Biochemist: The target is a tail tube protein from an unclassified member of the Caudoviricetes. Its sequence: MAQQRIDINSAGIYQPDSGLTYSFESTYTSDSTRTQDGVGHFTPMFTVEQLGYTATGIPVAEATKILRQIIKGKSFTLHYYSLYYGAWRDDTFYVGKGECEIGTLEDGGETLSSLKFNMTGVNPI

The starting minibinder: SEEELKRLMKRSLELIARMAKYDPNLAMKMYKRYEFIREILNPKEFAKFLRGFIEFLEAWVEEAEAYHHHHQ

Structural biologist: None of these binders has been made or tested, so every structure and binding effect here is a prediction.

Biochemist: In the first round, how does E63I affect the thermodynamic favourability of binding?

Structural biologist: It is predicted to be essentially unaffected. Glu63, in the binder's third helix, lies against the target's Phe42 and Pro44, while isoleucine keeps only Phe42. The charge seems dispensable against these nonpolar neighbours. The starting design remains the incumbent.

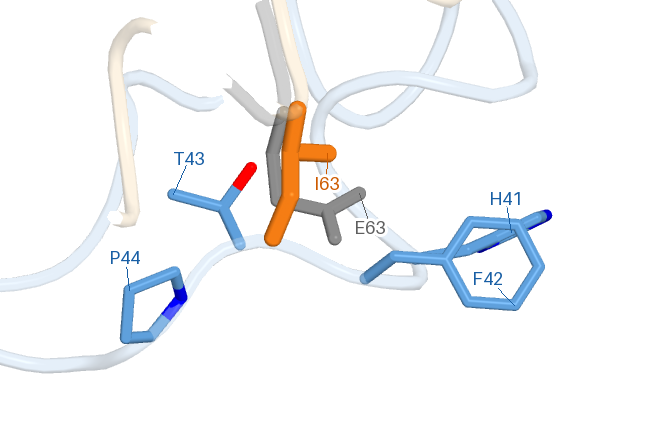
E63I beside target His41, Phe42, Thr43 and Pro44, with the old side chain gray, the new one orange and target residues blue. Dashes in these pictures mark polar contacts in a single prediction; the text follows the consensus of the predictions, so the two can differ.

Biochemist: With F36L, is binding tightened or loosened?

Structural biologist: Loosened, by the look of the prediction. Phe36, in the binder's second helix, rests on Tyr94 in a target strand. Leucine still reaches Tyr94, but a flat aromatic ring probably covers it better. Contacts also rearrange elsewhere, and the replacement is dropped.

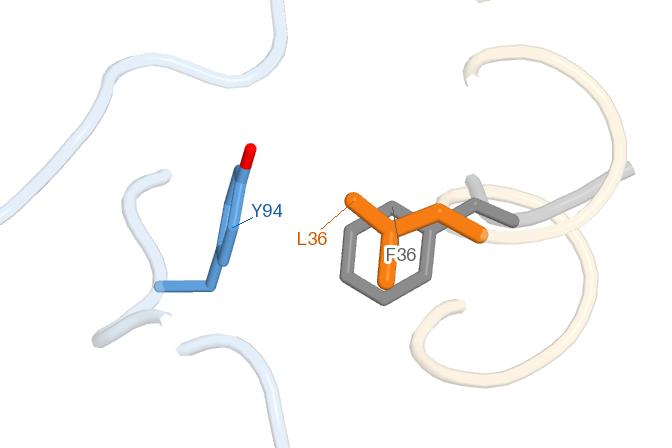
F36L beside target Tyr94.

Biochemist: Would N25S+F36V+L41M tighten or loosen the grip on the target?

Structural biologist: Loosen it greatly, in the model, with no reliable pose emerging. The binder's Asn25 and Leu41 only graze the target to begin with. Losing the Phe36 ring from target Tyr94 is a plausible cause, though the replacements aren't separated here.

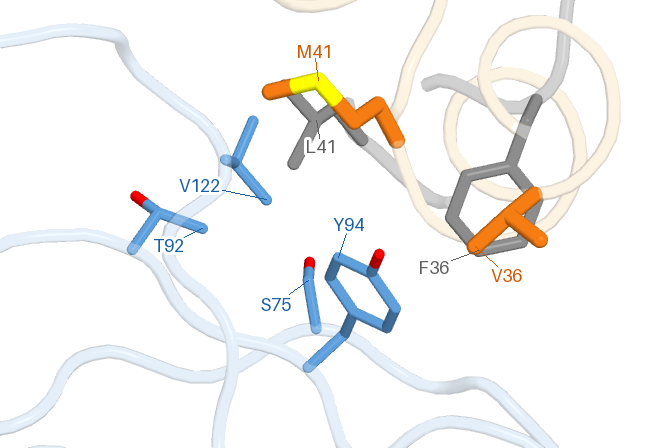
L41M and F36V with target Ser75, Thr92, Tyr94 and Val122.

Biochemist: Is N25K+I37M better, worse or the same as the incumbent for binding?

Structural biologist: Worse, as predicted. In the binder's second helix, Lys25 gives up asparagine's faint touch on target Ser30, while Met37 keeps isoleucine's contact with target Val122 and adds Tyr94. Binder Glu63 slips off target Pro44. These small shifts don't clearly explain the decline.

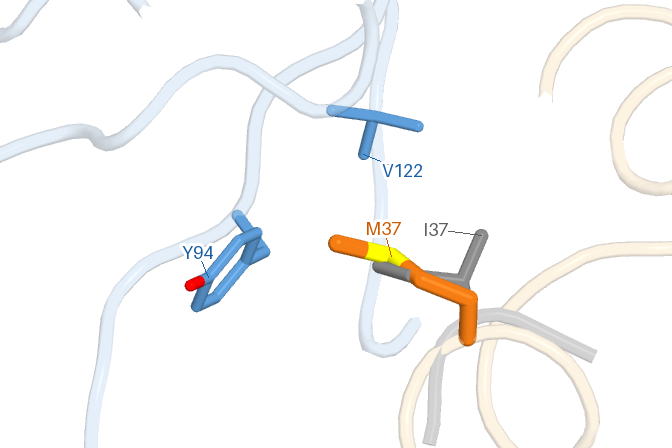
I37M with target Tyr94 and Val122.

Biochemist: What's the verdict on I37M+G52K?

Structural biologist: Neutral, with predicted binding about unchanged. Binder Met37 stays on target Val122, and Lys52 in the third helix lies against target Pro124, which glycine hardly reaches. Losses elsewhere, including a hydrogen bond from binder Asp23 to target Ser30, may offset that. The incumbent stands.

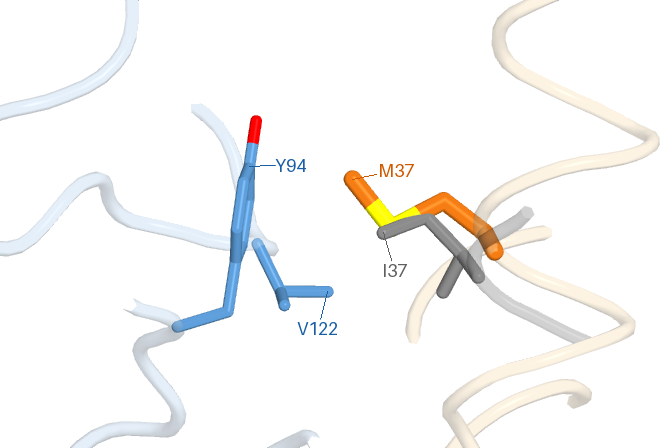
I37M near target Tyr94 and Val122.

Biochemist: How does binding favourability respond to R33P+K48R+Y67L?

Structural biologist: It falls steeply in the prediction, and the binder finds no dependable placement. Its Arg33 normally hydrogen-bonds to target Thr27 and lies on Phe46, while its Tyr67 hydrogen-bonds to target Asp37. Neither new side chain can make those bonds, and proline probably disrupts the second helix too. The binder's Lys48 is only marginally in contact, but blame can't be divided.

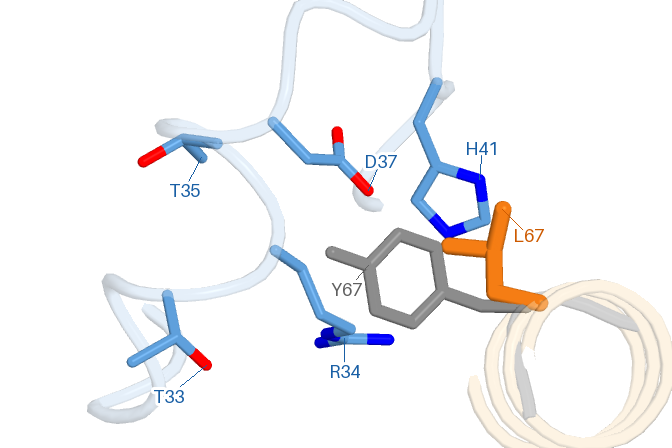
Y67L, laid onto the earlier design's pose, with target Thr33, Arg34, Thr35, Asp37 and His41.

Biochemist: Does K29R make binding tighter or looser?

Structural biologist: Much looser, according to the model. Lysine and arginine alike only brush target Thr27 from the second helix. Elsewhere, binder Asp23 and Tyr67 lose hydrogen bonds to target Ser30 and Asp37. The local contacts don't explain so large an effect from a replacement that preserves charge.

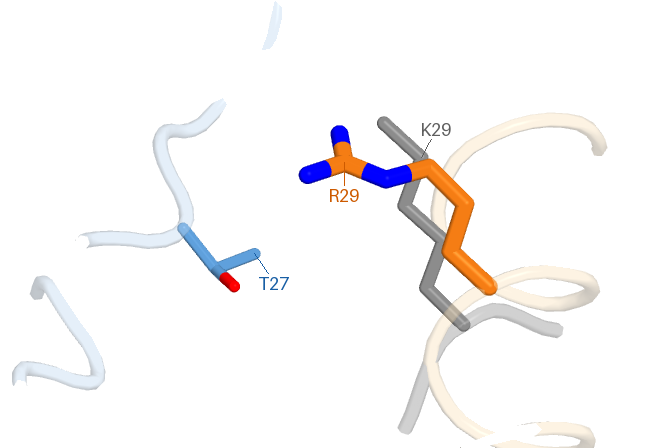
K29R beside target Thr27.

Biochemist: What would F36V+I40Y do to the grip?

Structural biologist: Loosen it severely, the prediction suggests, leaving no trustworthy pose. Binder Phe36 and Ile40 both cover target Tyr94, and Ile40 also sits against target Ser75, hydrogen-bonding to it through its own backbone. Shrinking one side chain while enlarging its neighbour may spoil that shared fit.

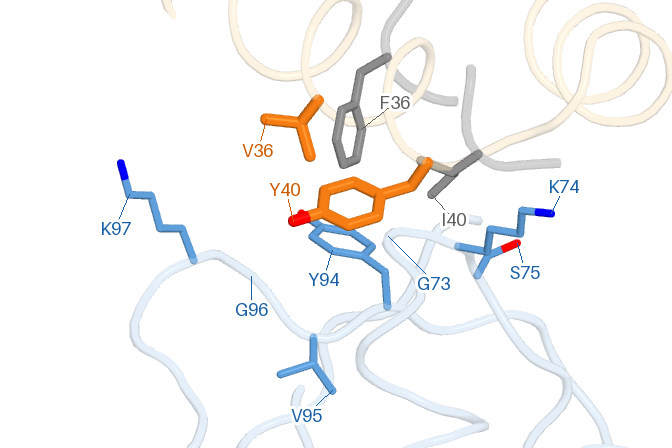
I40Y and F36V with target Lys74, Ser75 and Tyr94.

Biochemist: How does I37S+L41F+A64D compare with the incumbent?

Structural biologist: It is predicted to bind far worse, with no convincing docked arrangement. Serine removes the nonpolar bulk that binder Ile37 puts on target Val122, and phenylalanine may crowd the binder's adjoining loop. Asp64 adds charge where alanine has no steady target contact. Any of these could contribute.

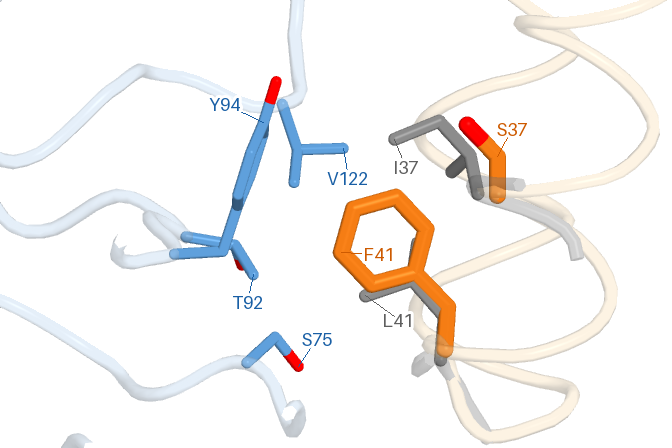
L41F and I37S, laid onto the earlier design's pose, with target Ser75, Thr92, Tyr94 and Val122.

Biochemist: And the verdict on N25F?

Structural biologist: Neutral: computed binding stays about the same. Phenylalanine skims target Ser30 just as the binder's asparagine does, so the ring apparently finds little to bury itself against. It isn't kept.

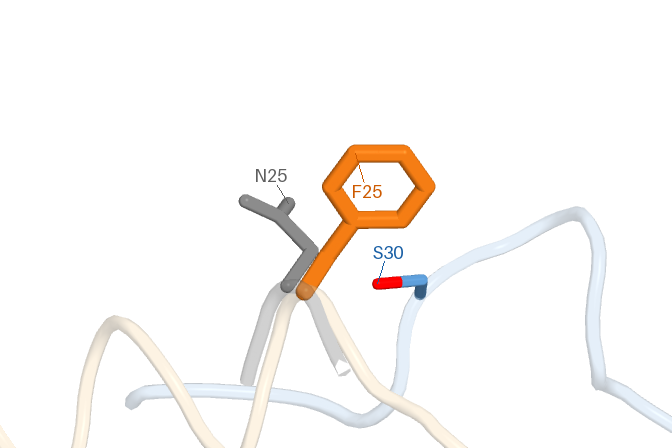
N25F beside target Ser30.

Biochemist: How is the favourability of binding affected by F49Y?

Structural biologist: It goes down, in the model. Phe49, in the binder's third helix, rests on target Val122. Tyrosine keeps that and also reaches target Phe46, although binder Tyr67 loses its hydrogen bond to target Asp37. The added hydroxyl may be costly to bury in such nonpolar surroundings.

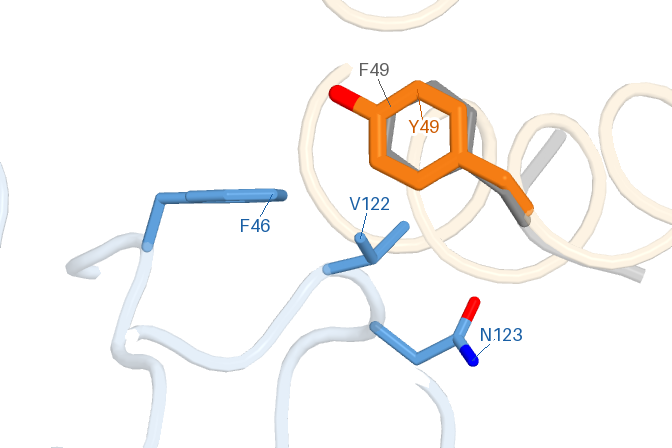
F49Y with target Phe46, Val122 and Asn123.

Biochemist: With F49N+H70F, is binding tightened or loosened?

Structural biologist: Predicted to be greatly loosened, with no credible pose. The binder's His70 has no lasting target contact, so suspicion falls on trading the ring over target Val122 for a small polar amide. That fits the tyrosine result, though it isn't isolated.

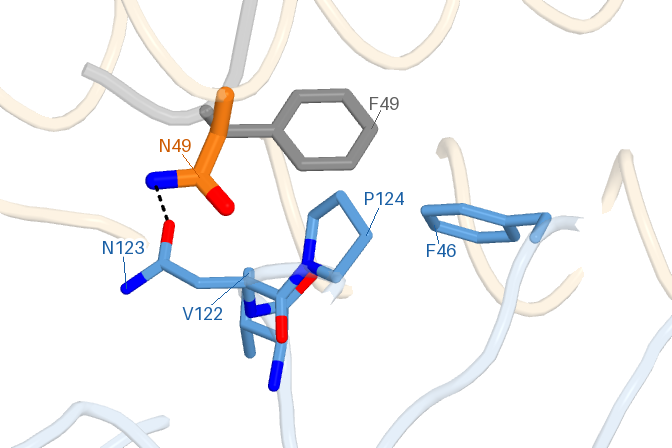
F49N with target Phe46, Val122, Asn123 and Pro124.

Biochemist: Would K29R+L41M+F56K tighten or loosen the grip?

Structural biologist: Loosen it a great deal, by prediction, and the binder shifts. Its Phe56, in the third helix, spans target Pro44, Met45 and Phe46, whereas lysine retains only Phe46. Binder Arg29 gains packing on target Thr27, and Met41 on Thr92 and Val122. A charge probably suits the Phe56 site poorly, but K29R is already very damaging alone.

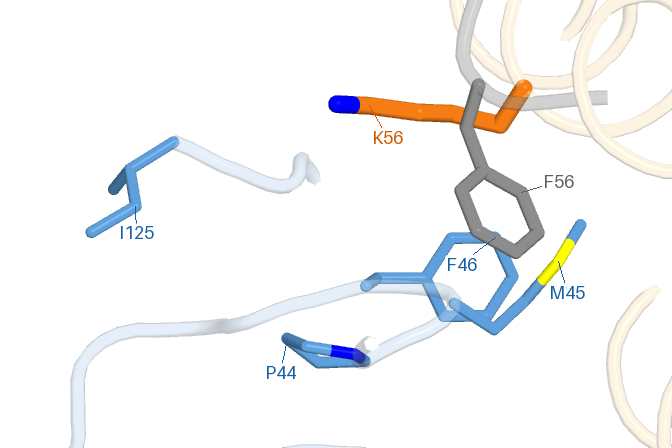
F56K with target Pro44, Met45, Phe46 and Ile125.

Biochemist: Is R38V+G52K+E63I better, worse or the same for binding?

Structural biologist: Better, as modelled, and it becomes the incumbent. Binder Lys52 now lies along target Asn123 and Pro124, plausibly using its long hydrocarbon stem to cover surface that glycine leaves open. Ile63 keeps target Pro44 but leaves Phe42, and neither arginine nor valine at binder position 38 steadily touches the target. E63I alone and G52K with I37M are both neutral, so the gain may come from R38V indirectly or from the combination.

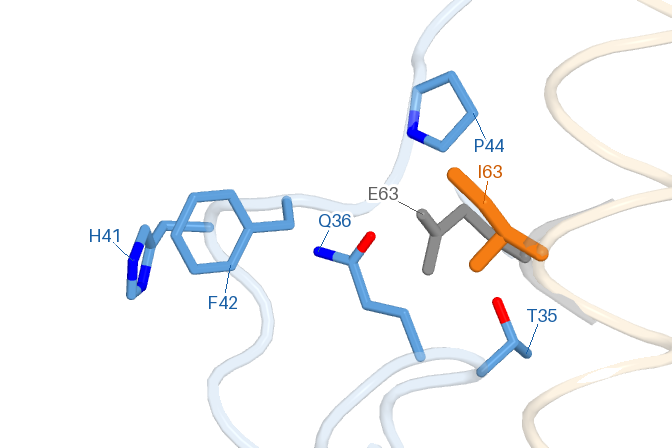
E63I with target Thr35, Gln36, His41, Phe42 and Pro44.

Biochemist: What's the verdict on W60D+I63Q?

Structural biologist: Strongly unfavourable, with much weaker predicted binding and a displaced pose. In the incumbent, Trp60 hydrogen-bonds to target Thr29 and joins Ile63 on target Pro44. Asp60 meets target Met45 instead, Gln63 loses steady contact, and binder Phe56 also leaves Pro44. Since position 63 tolerates polar glutamate in the starting design, losing tryptophan is the likelier cause.

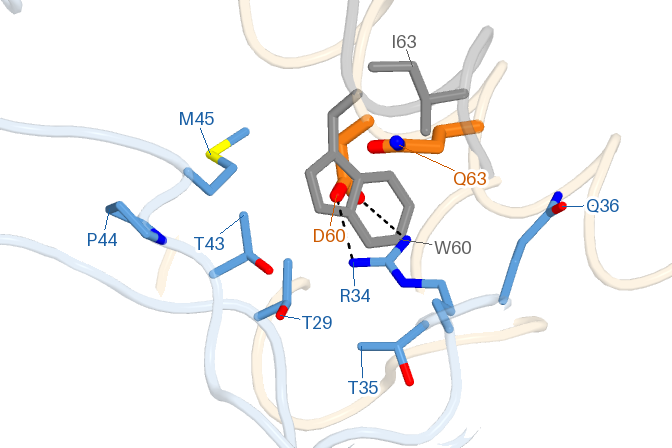
W60D and I63Q with target Thr29, Thr43, Pro44 and Met45.

Biochemist: What happens to binding favourability with I37M+F53L?

Structural biologist: It is predicted to go up, and this pair joins the incumbent. The partners stay the same: binder Met37 on target Val122, and Leu53, in the third helix, on target Phe46. More flexible nonpolar side chains may settle better there, but the contacts don't explain the gain, and some are lost elsewhere. Neither replacement appears alone.

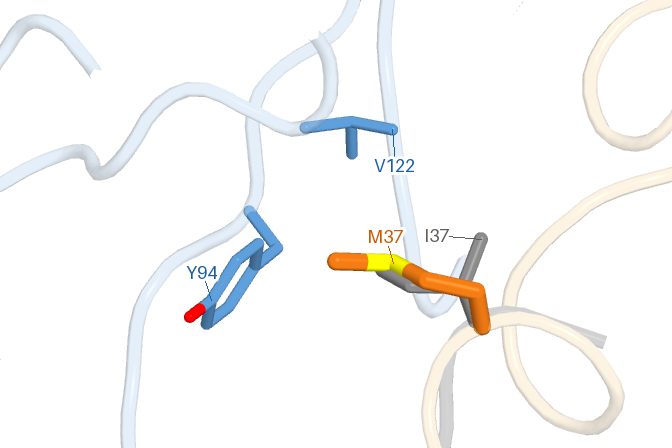
I37M alongside target Tyr94 and Val122.

Biochemist: Does N25K tighten or loosen binding?

Structural biologist: Seemingly neither, in the model. The binder's lysine lies against target Ser30 more fully than asparagine does, and binder Asp23 regains packing there too. As with phenylalanine, this peripheral position appears to matter little, and Asn25 stays.

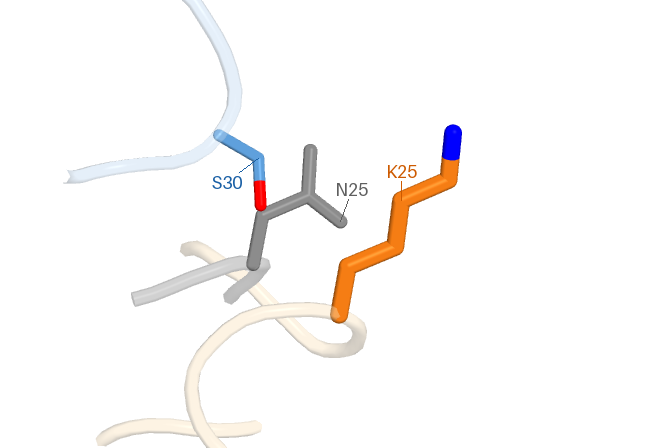
N25K beside target Ser30.

Biochemist: Would K48R+L53V strengthen or weaken the grip?

Structural biologist: Weaken it, the prediction says. The incumbent's Lys48, in the third helix, forms a salt bridge with target Asp91. Arginine keeps it but comes close to target Arg89, a like charge. Binder Val53 still touches target Phe46, though it is shorter than leucine and less suited to a helix. Either could hurt, and neither is kept.

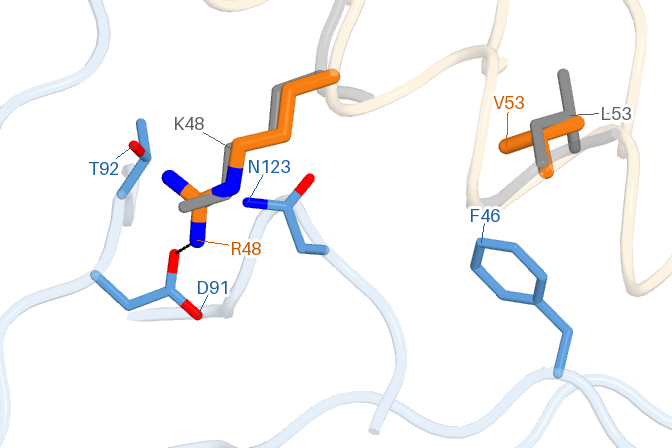
K48R and L53V with target Phe46, Asp91, Thr92 and Asn123.

Biochemist: Is A64V better, worse or the same as the incumbent?

Structural biologist: Better in predicted binding, so it is carried forward. Alanine at this third-helix position has no steady target contact, while valine just reaches target Val39 and Thr43. Binder Tyr67 gains a hydrogen bond to the backbone of target Asp37, and binder Asp23 settles against target Thr33. A little extra nonpolar bulk may help seat this end of the helix.

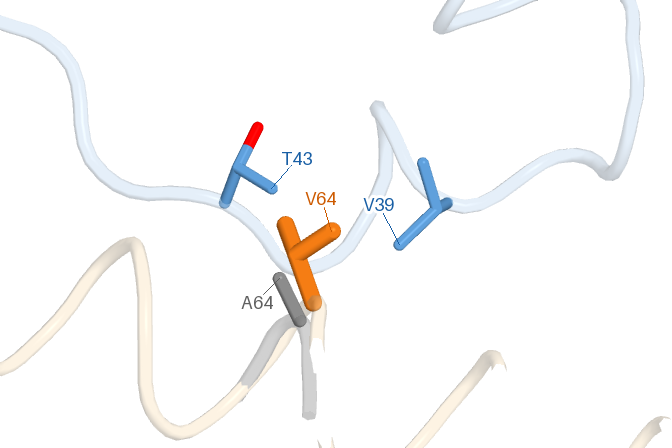
A64V with target Val39 and Thr43.

Biochemist: Which design comes out best overall?

Structural biologist: The one carrying I37M+R38V+G52K+F53L+E63I+A64V. It is predicted to bind far better than the start, with a confidently modelled interface. Its sequence: SEEELKRLMKRSLELIARMAKYDPNLAMKMYKRYEFMVEILNPKEFAKFLRKLIEFLEAWVEIVEAYHHHHQ

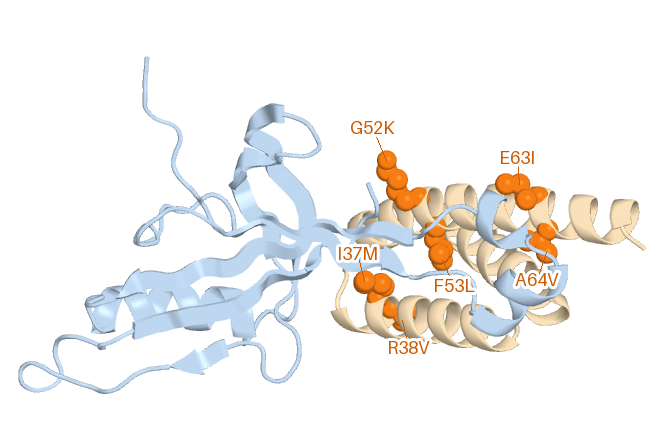
The whole final complex, with the target pale blue, the binder pale orange and side chains that differ from the start as orange spheres.

Biochemist: What does this target want from a binder?

Structural biologist: The predictions favour broad nonpolar coverage from the second and third helices. The target's stretch from Phe42 to Phe46 takes large rings at binder positions 56 and 60, supported by Met30, Leu53 and Ile63. Target Tyr94 takes binder Phe36 and Ile40, and target Val122 takes binder Met37, Leu41 and Phe49. Valine is preferred to alanine at binder position 64.

Polar contacts surround that core. Binder Asp23 hydrogen-bonds to target Ser30 and Thr33, Arg33 to target Thr27, Trp60 to target Thr29, and Tyr67 and His68 to target Asp37. Binder Lys48 pairs with target Asp91, and Lys52 covers target Pro124. Binder position 25 tolerates quite different single replacements.

The clearest things to avoid, from single replacements, are leucine for the binder's Phe36, a hydroxyl on its Phe49 and arginine for its Lys29. Combined replacements argue more tentatively against charges at binder positions 56 and 60, small polar residues at 37 and 49, proline at 33, tyrosine at 40, arginine at 48 and valine at 53.